Researcher: The target is a DUF4402 domain-containing protein from a Nitrosomonadales bacterium: MSYSQPQQITYTTGAITTTAAAVTLPIRGPKGKQGRLRDVIARCTTAHVLGSTPTELKIGLSGTLTAYGDFLPAAMAASTATTLTDLPGASVLGTTVIPADTVVLLTTVANATGSPAGVITYDVIIDWF

The starting design is a 63-residue minibinder: MDEPERLLRITIPLMAKGQPLTVQITQPAEGGSPEEQQQQLQELLREHRDDFEEFYEDFFKDL

Where do they meet?

Modeller: The binder's second strand pairs with the target's strand through backbone hydrogen bonds to Gln8, Thr10, Thr12 and Gly14. The binder's helix lies against the target's stretch from Pro26 to Lys31. All structures and changes in binding here are predicted, not measured. Each candidate is built on the best design so far, called the reference, and compared with it.

Researcher: Is a candidate with Pro20Thr, Leu21Met, Thr26Ser and Tyr56Met predicted to bind more strongly?

Modeller: No, it appears to bind more weakly. In the reference, the binder's Pro20 and Thr26 pair with the target's strand, Leu21 nestles against target Tyr11, Leu25 and Ile27, and Tyr56 hydrogen-bonds to the backbone of target Arg28. The candidate has no reliable placement, so the loss cannot be traced to one change.

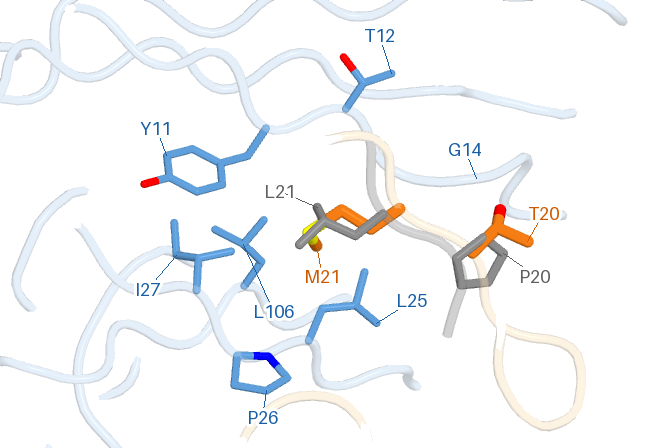
Leu21Met and Pro20Thr near target Tyr11, Gly14, Leu25 and Ile27, with old side chains gray, new ones orange and target residues blue. Throughout, dashed lines are the polar contacts of just the one model drawn; the text goes by what most predictions agree on, which may be fewer bonds.

Researcher: Do Pro28Arg and Phe59Tyr leave the target more firmly bound?

Modeller: Yes, more firmly in the prediction, and this becomes the reference. On the binder's helix, Phe59 has no lasting contact, whereas Tyr59 rests against target Pro26, and aromatic rings suit proline's surface. Binder Pro28 only grazes target Gln5 and Pro6, and its replacement holds nothing. The tyrosine is the likelier contributor, though the changes come together.

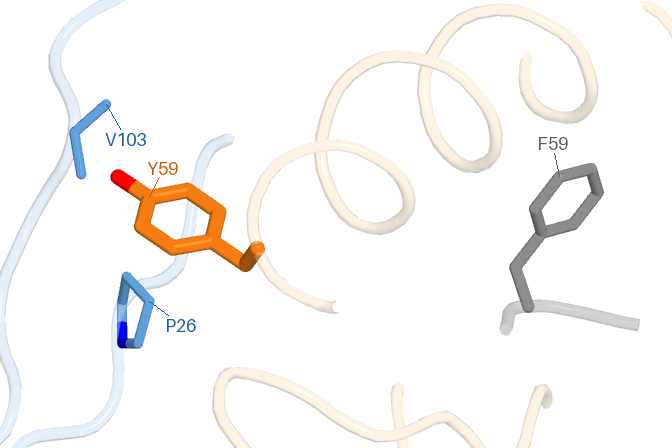
Phe59Tyr beside target Pro26 and Val103, with the old binder laid onto the new pose.

Researcher: Is Pro20Leu with Val23Tyr a predicted improvement?

Modeller: No, a large step backward. Binder Pro20 sits against target Gly14 and Val23 against target Tyr11, but the candidate finds no dependable pose. Larger side chains may disturb the paired strands.

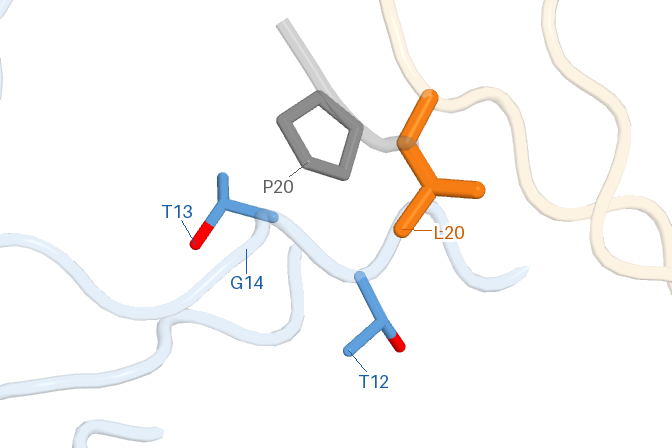
Pro20Leu near target Thr12, Thr13 and Gly14, with the candidate laid onto the earlier pose.

Researcher: In the model, do Lys17Asn and Leu44Asn tighten or loosen the complex?

Modeller: They loosen it. The binder's loop residue 17 goes from no stable contact to brushing target Thr24. On the helix, Leu44 skims target Gln7, while Asn44 hydrogen-bonds to target Tyr3. However, binder Gln27 and Glu30 lose their packing around target Gln5 and Gln7, which may outweigh that bond.

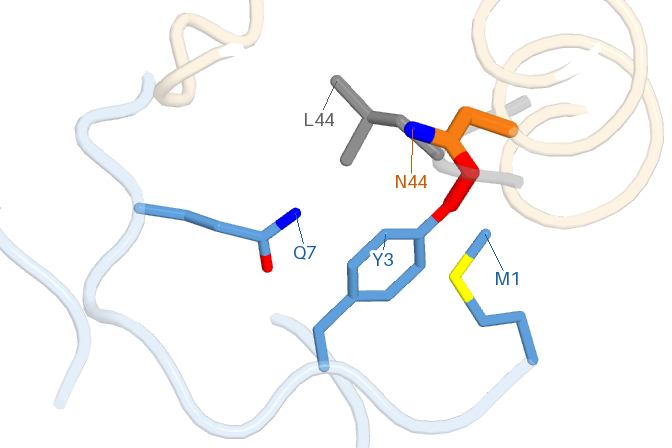
Leu44Asn near target Met1, Tyr3 and Gln7.

Researcher: Up, down or flat: predicted binding after Asp51Asn?

Modeller: Up, making this the reference. On the binder's helix, Asp51 hydrogen-bonds to target Tyr3. Asn51 instead bonds to the target's Arg28 side chain and the backbone of Arg28 and Gly29. An amide can donate hydrogen bonds as well as accept them, which probably suits this loop better than a carboxylate.

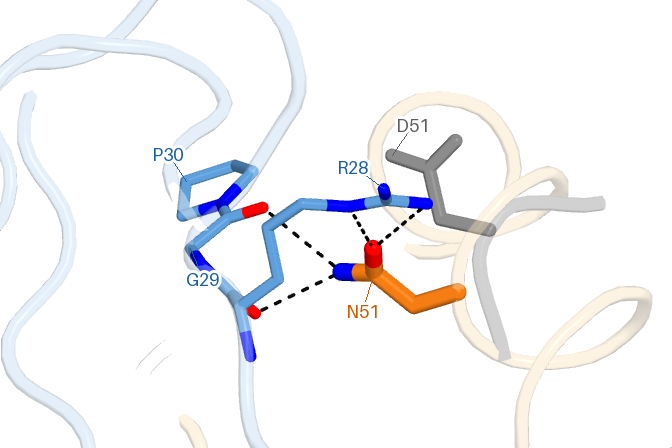
Asp51Asn beside target Arg28, Gly29 and Pro30, with the old binder laid onto the new pose.

Researcher: Would you keep or drop a candidate with Met1Gln, Ile10Val, Glu30Arg and Phe52Leu?

Modeller: Keep it as the reference; predicted binding improves. Binder positions 1, 10 and 52 make no persistent contact before or after. In the binder's loop, Glu30 hydrogen-bonds to target Gln5, whereas Arg30 only brushes Ser2, Tyr3 and Gln5. Binder Asn51 also loses some of its hydrogen bonds. The contacts do not explain this gain.

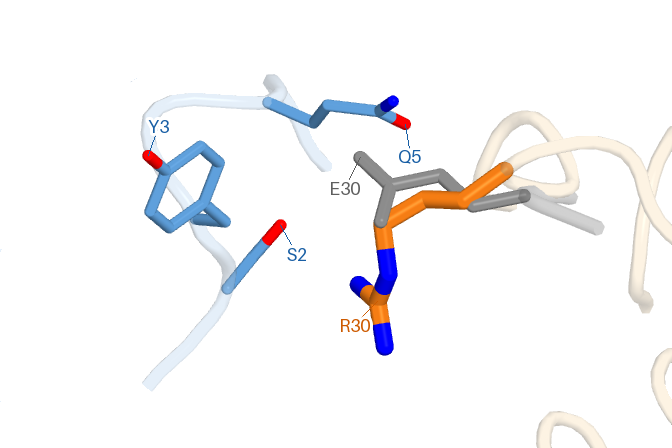
Glu30Arg near target Ser2, Tyr3 and Gln5.

Researcher: Is the candidate with Leu44Phe and Phe60Trp predicted to bind more strongly?

Modeller: No, it appears to bind far more weakly. Binder Phe60 lies against target Pro26 and Leu44 skims target Gln7, but neither replacement keeps its contact. The bulkier side chains may not fit these helix positions.

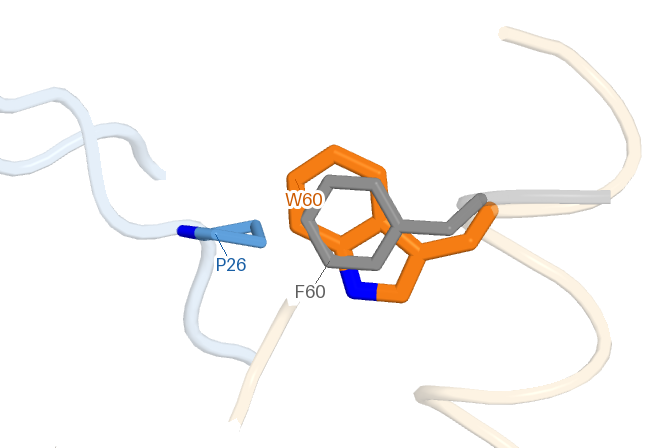
Phe60Trp near target Pro26.

Researcher: Do Gln19Ile, Thr22Asn, Phe55Asp and Tyr56Val give a firmer hold?

Modeller: No, the modelled hold is much less firm. On the binder's strand, Ile19 reaches more of the target and Asn22 preserves the backbone pairing. On the helix, Phe55 covers target Pro26, Ile27, Arg28 and Val103, while Asp55 retains only Arg28, forming a salt bridge. Val56 loses Tyr56's packing and backbone hydrogen bond at target Pro26. A charge pair seems a poor exchange for that aromatic cover.

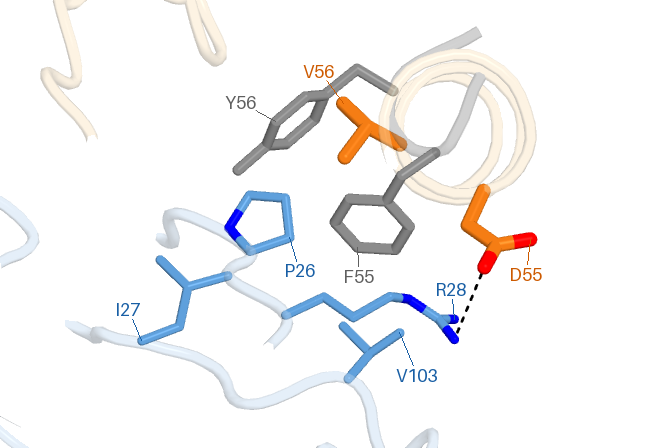
Phe55Asp and Tyr56Val near target Pro26, Ile27, Arg28 and Val103.

Researcher: Are Gln19Arg, Thr22Ser, Val23Tyr and Leu44Val together a predicted improvement?

Modeller: No, a large step backward. Binder Arg19 adds target Leu25, and Tyr23 adds target Ile9 and a hydrogen bond to the Arg28 backbone, while positions 22 and 44 behave as before. Yet binder Leu21, Phe55 and Tyr56 lose packing against target Tyr11, Ile27 and Pro26, respectively. The new tyrosine may crowd its neighbours, consistent with the earlier candidate carrying it.

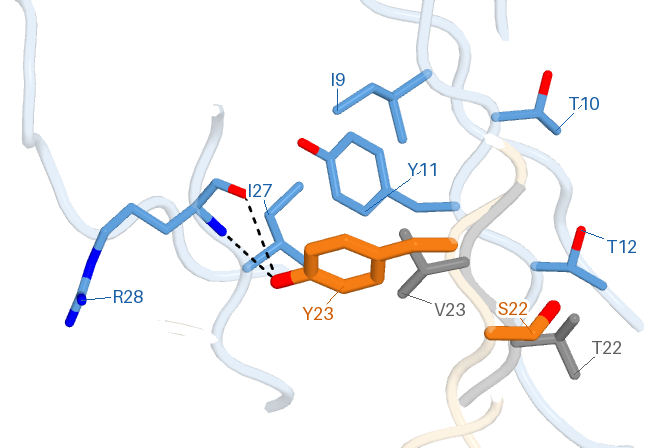
Val23Tyr and Thr22Ser near target Ile9, Tyr11, Thr12 and Arg28.

Researcher: Do Ile25Phe, Arg30Phe, Tyr56Lys and Phe60Tyr tighten or loosen the modelled complex?

Modeller: They loosen it greatly, and the binder shifts. Its strand residue 25 trades target Gln7 for Tyr3 while keeping Ile9, and positions 30, 56 and 60 all disengage. The backbone bond between binder Thr26 and target Gln8 also disappears. Both strand pairing and the cover over target Pro26 suffer, with no single change clearly responsible.

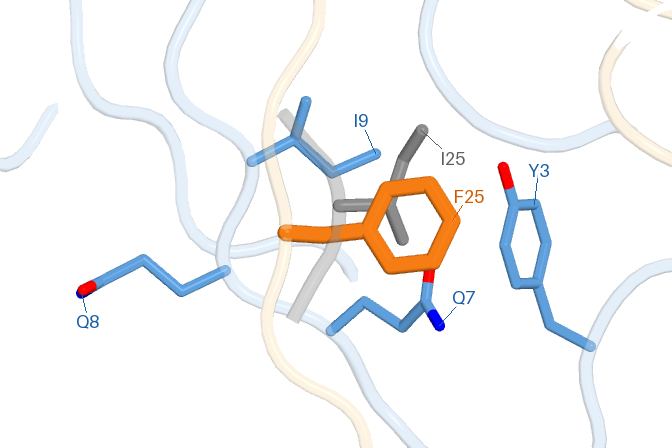
Ile25Phe near target Tyr3, Gln7, Gln8 and Ile9.

Researcher: Up, down or flat: predicted binding after Tyr59Phe?

Modeller: Down. Binder Tyr59 touches target Pro26 and Val103. Phe59 holds neither, and neighbouring Phe60 also leaves Pro26. Only a hydroxyl is removed, so it presumably helps seat this part of the helix, although it shows no hydrogen bond to the target. This supports the tyrosine's part in the earlier gain.

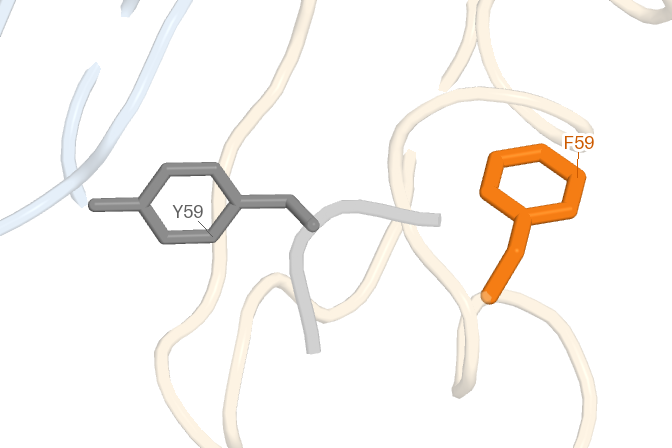
Tyr59Phe, with the old binder laid onto the new pose and no target residue close enough to draw.

Researcher: Keep or drop Leu44Asn with Glu47Ile?

Modeller: Drop it; predicted binding suffers badly. Binder Leu44 skims target Gln7 and Glu47 has no regular partner, while both replacements lean on target Tyr3. Binder His48 gains contact with target Ile9 but loses its hydrogen bond to Gln7. As with the earlier Leu44Asn candidate, reaching Tyr3 comes with a poorer grip on Gln7, which may be the cost.

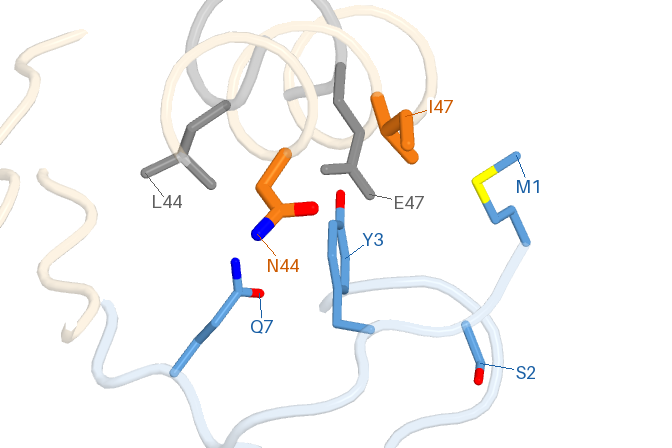
Leu44Asn and Glu47Ile near target Met1, Ser2, Tyr3 and Gln7.

Researcher: Is Tyr56Lys alone predicted to bind more strongly?

Modeller: No, it appears to bind far more weakly. Binder Tyr56 rests on target Pro26 and hydrogen-bonds to its backbone; lysine does neither. Binder Phe55 also loses target Ile27 and Arg28, and new contacts from Lys17 and Leu21 do not compensate. The tyrosine seems both to anchor the helix and to position its neighbour.

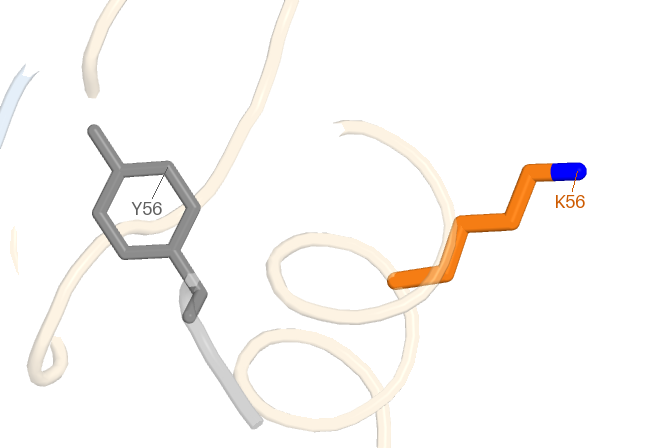
Tyr56Lys, with the old binder laid onto the new pose and no target residue close enough to draw.

Researcher: Do Thr22Ile and His48Asn leave the target more firmly bound?

Modeller: Yes, more firmly in the prediction, so this becomes the reference. Binder Ile22 keeps the backbone bond to target Thr12, and isoleucine generally favors strands. Asn48 keeps histidine's hydrogen bond to target Gln7 but gives up Pro30. Binder Leu44 now settles against Gln7, while Gln27 moves its hydrogen bond from Gln7 to the target's Gln5 backbone. The smaller amide may allow a closer fit, but neither change is isolated.

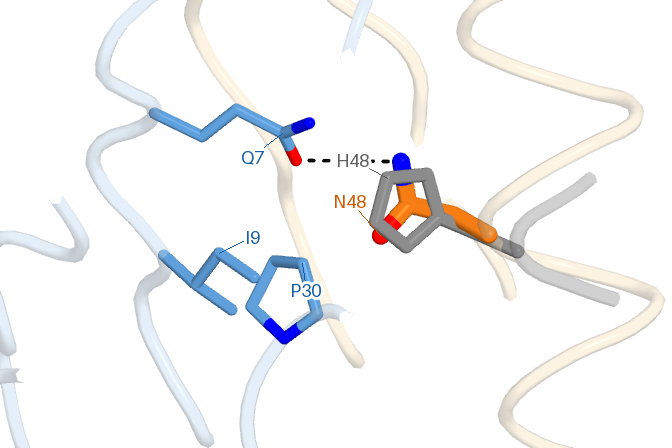
His48Asn near target Gln7, Ile9 and Pro30.

Researcher: Is Pro20Gln with Ile25Ala a predicted improvement?

Modeller: No, a large step backward, with no trustworthy pose. Binder Pro20 meets target Gly14, and Ile25 lies against target Gln7 and Ile9. Losing proline's rigidity and isoleucine's nonpolar bulk could loosen the strand at both places.

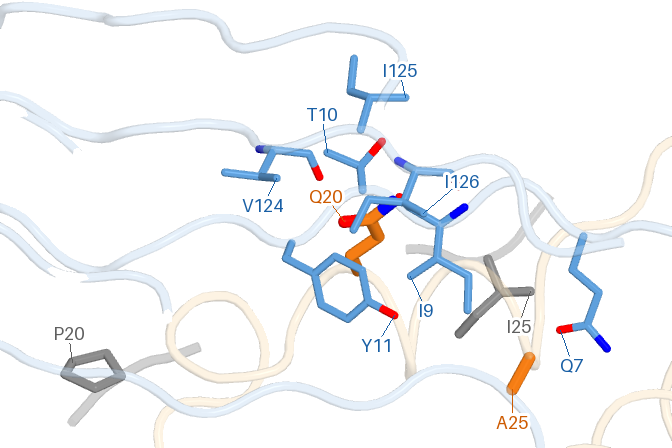
Pro20Gln and Ile25Ala near target Gln7, Ile9, Thr10 and Tyr11, with the candidate laid onto the earlier pose.

Researcher: Does Tyr56Arg tighten or loosen the modelled complex?

Modeller: It loosens it greatly. Binder Arg56 loses the tyrosine's hold on target Pro26. Binder Phe55 again leaves target Ile27 and Arg28, and Glu54 loses its salt bridge with target Lys31, despite small gains elsewhere. Together with the methionine, valine and lysine candidates, this suggests that the position needs the ring, its hydroxyl or both.

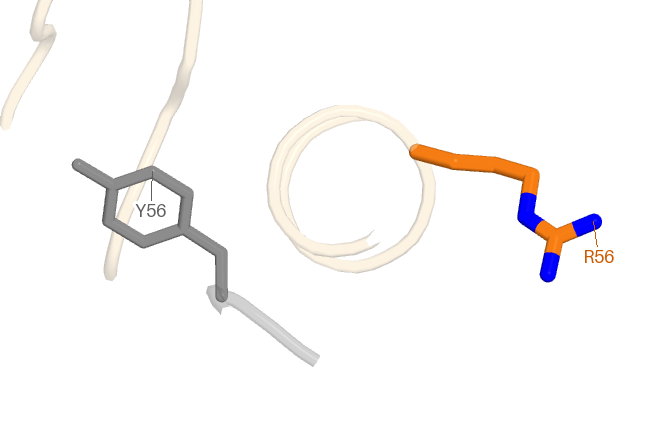
Tyr56Arg, with the old binder laid onto the new pose and no target residue close enough to draw.

Researcher: Up, down or flat: predicted binding after Pro20Met and Ile25Gln?

Modeller: Sharply down. The binder's contacts at target Gly14, Gln7 and Ile9 give way to an uncertain placement. Polar glutamine may suit the target's Ile9 poorly. Every candidate replacing binder Pro20 lacks a reliable pose, although each carries other changes too.

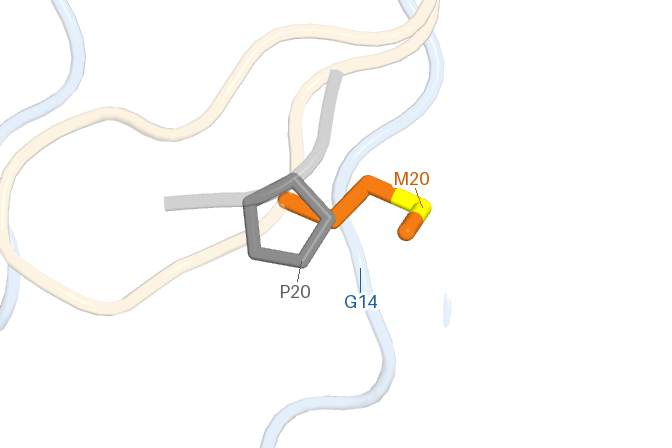
Pro20Met beside target Gly14.

Researcher: Which design comes out best?

Modeller: The one carrying Met1Gln, Ile10Val, Thr22Ile, Pro28Arg, Glu30Arg, His48Asn, Asp51Asn, Phe52Leu and Phe59Tyr. It has a confidently modelled interface and is predicted to bind far better than the start: QDEPERLLRVTIPLMAKGQPLIVQITQRARGGSPEEQQQQLQELLRENRDNLEEFYEDYFKDL

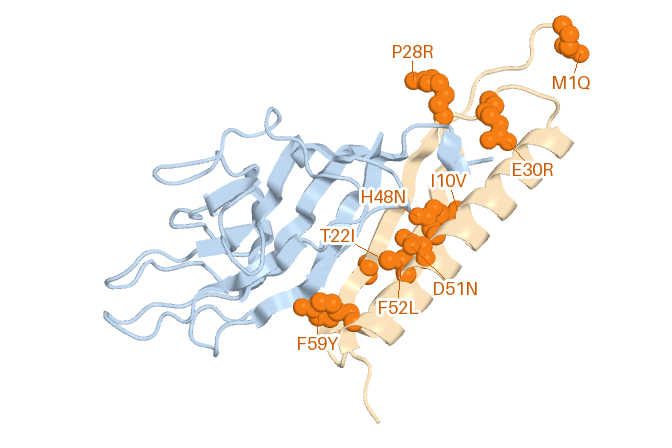
The whole final complex, with the target pale blue, the binder pale orange and side chains that differ from the start as orange spheres.

Researcher: What does this target want from a binder?

Modeller: The predictions favor a strand whose positions 20, 22, 24 and 26 pair with the target's backbone, with proline at 20. Between them, the binder's nonpolar Leu21, Val23 and Ile25 cover target Tyr11 and Ile9.

On the helix, they favor aromatic Phe55, Tyr56, Tyr59 and Phe60 around target Pro26, with tyrosine at 56 and 59 having the most direct support. Around these, binder Asn48 and Leu44 meet target Gln7, Asn51 bonds to the target's Gly29 backbone, and Glu54 pairs with target Lys31.

They disfavor charged replacements in the aromatic cluster. From candidates with several changes, they also caution against replacing the binder's Pro20, Ile25 or Leu44, or enlarging its Val23 or Phe60. New contacts tend not to pay when they disturb the paired strands or the cover over target Pro26.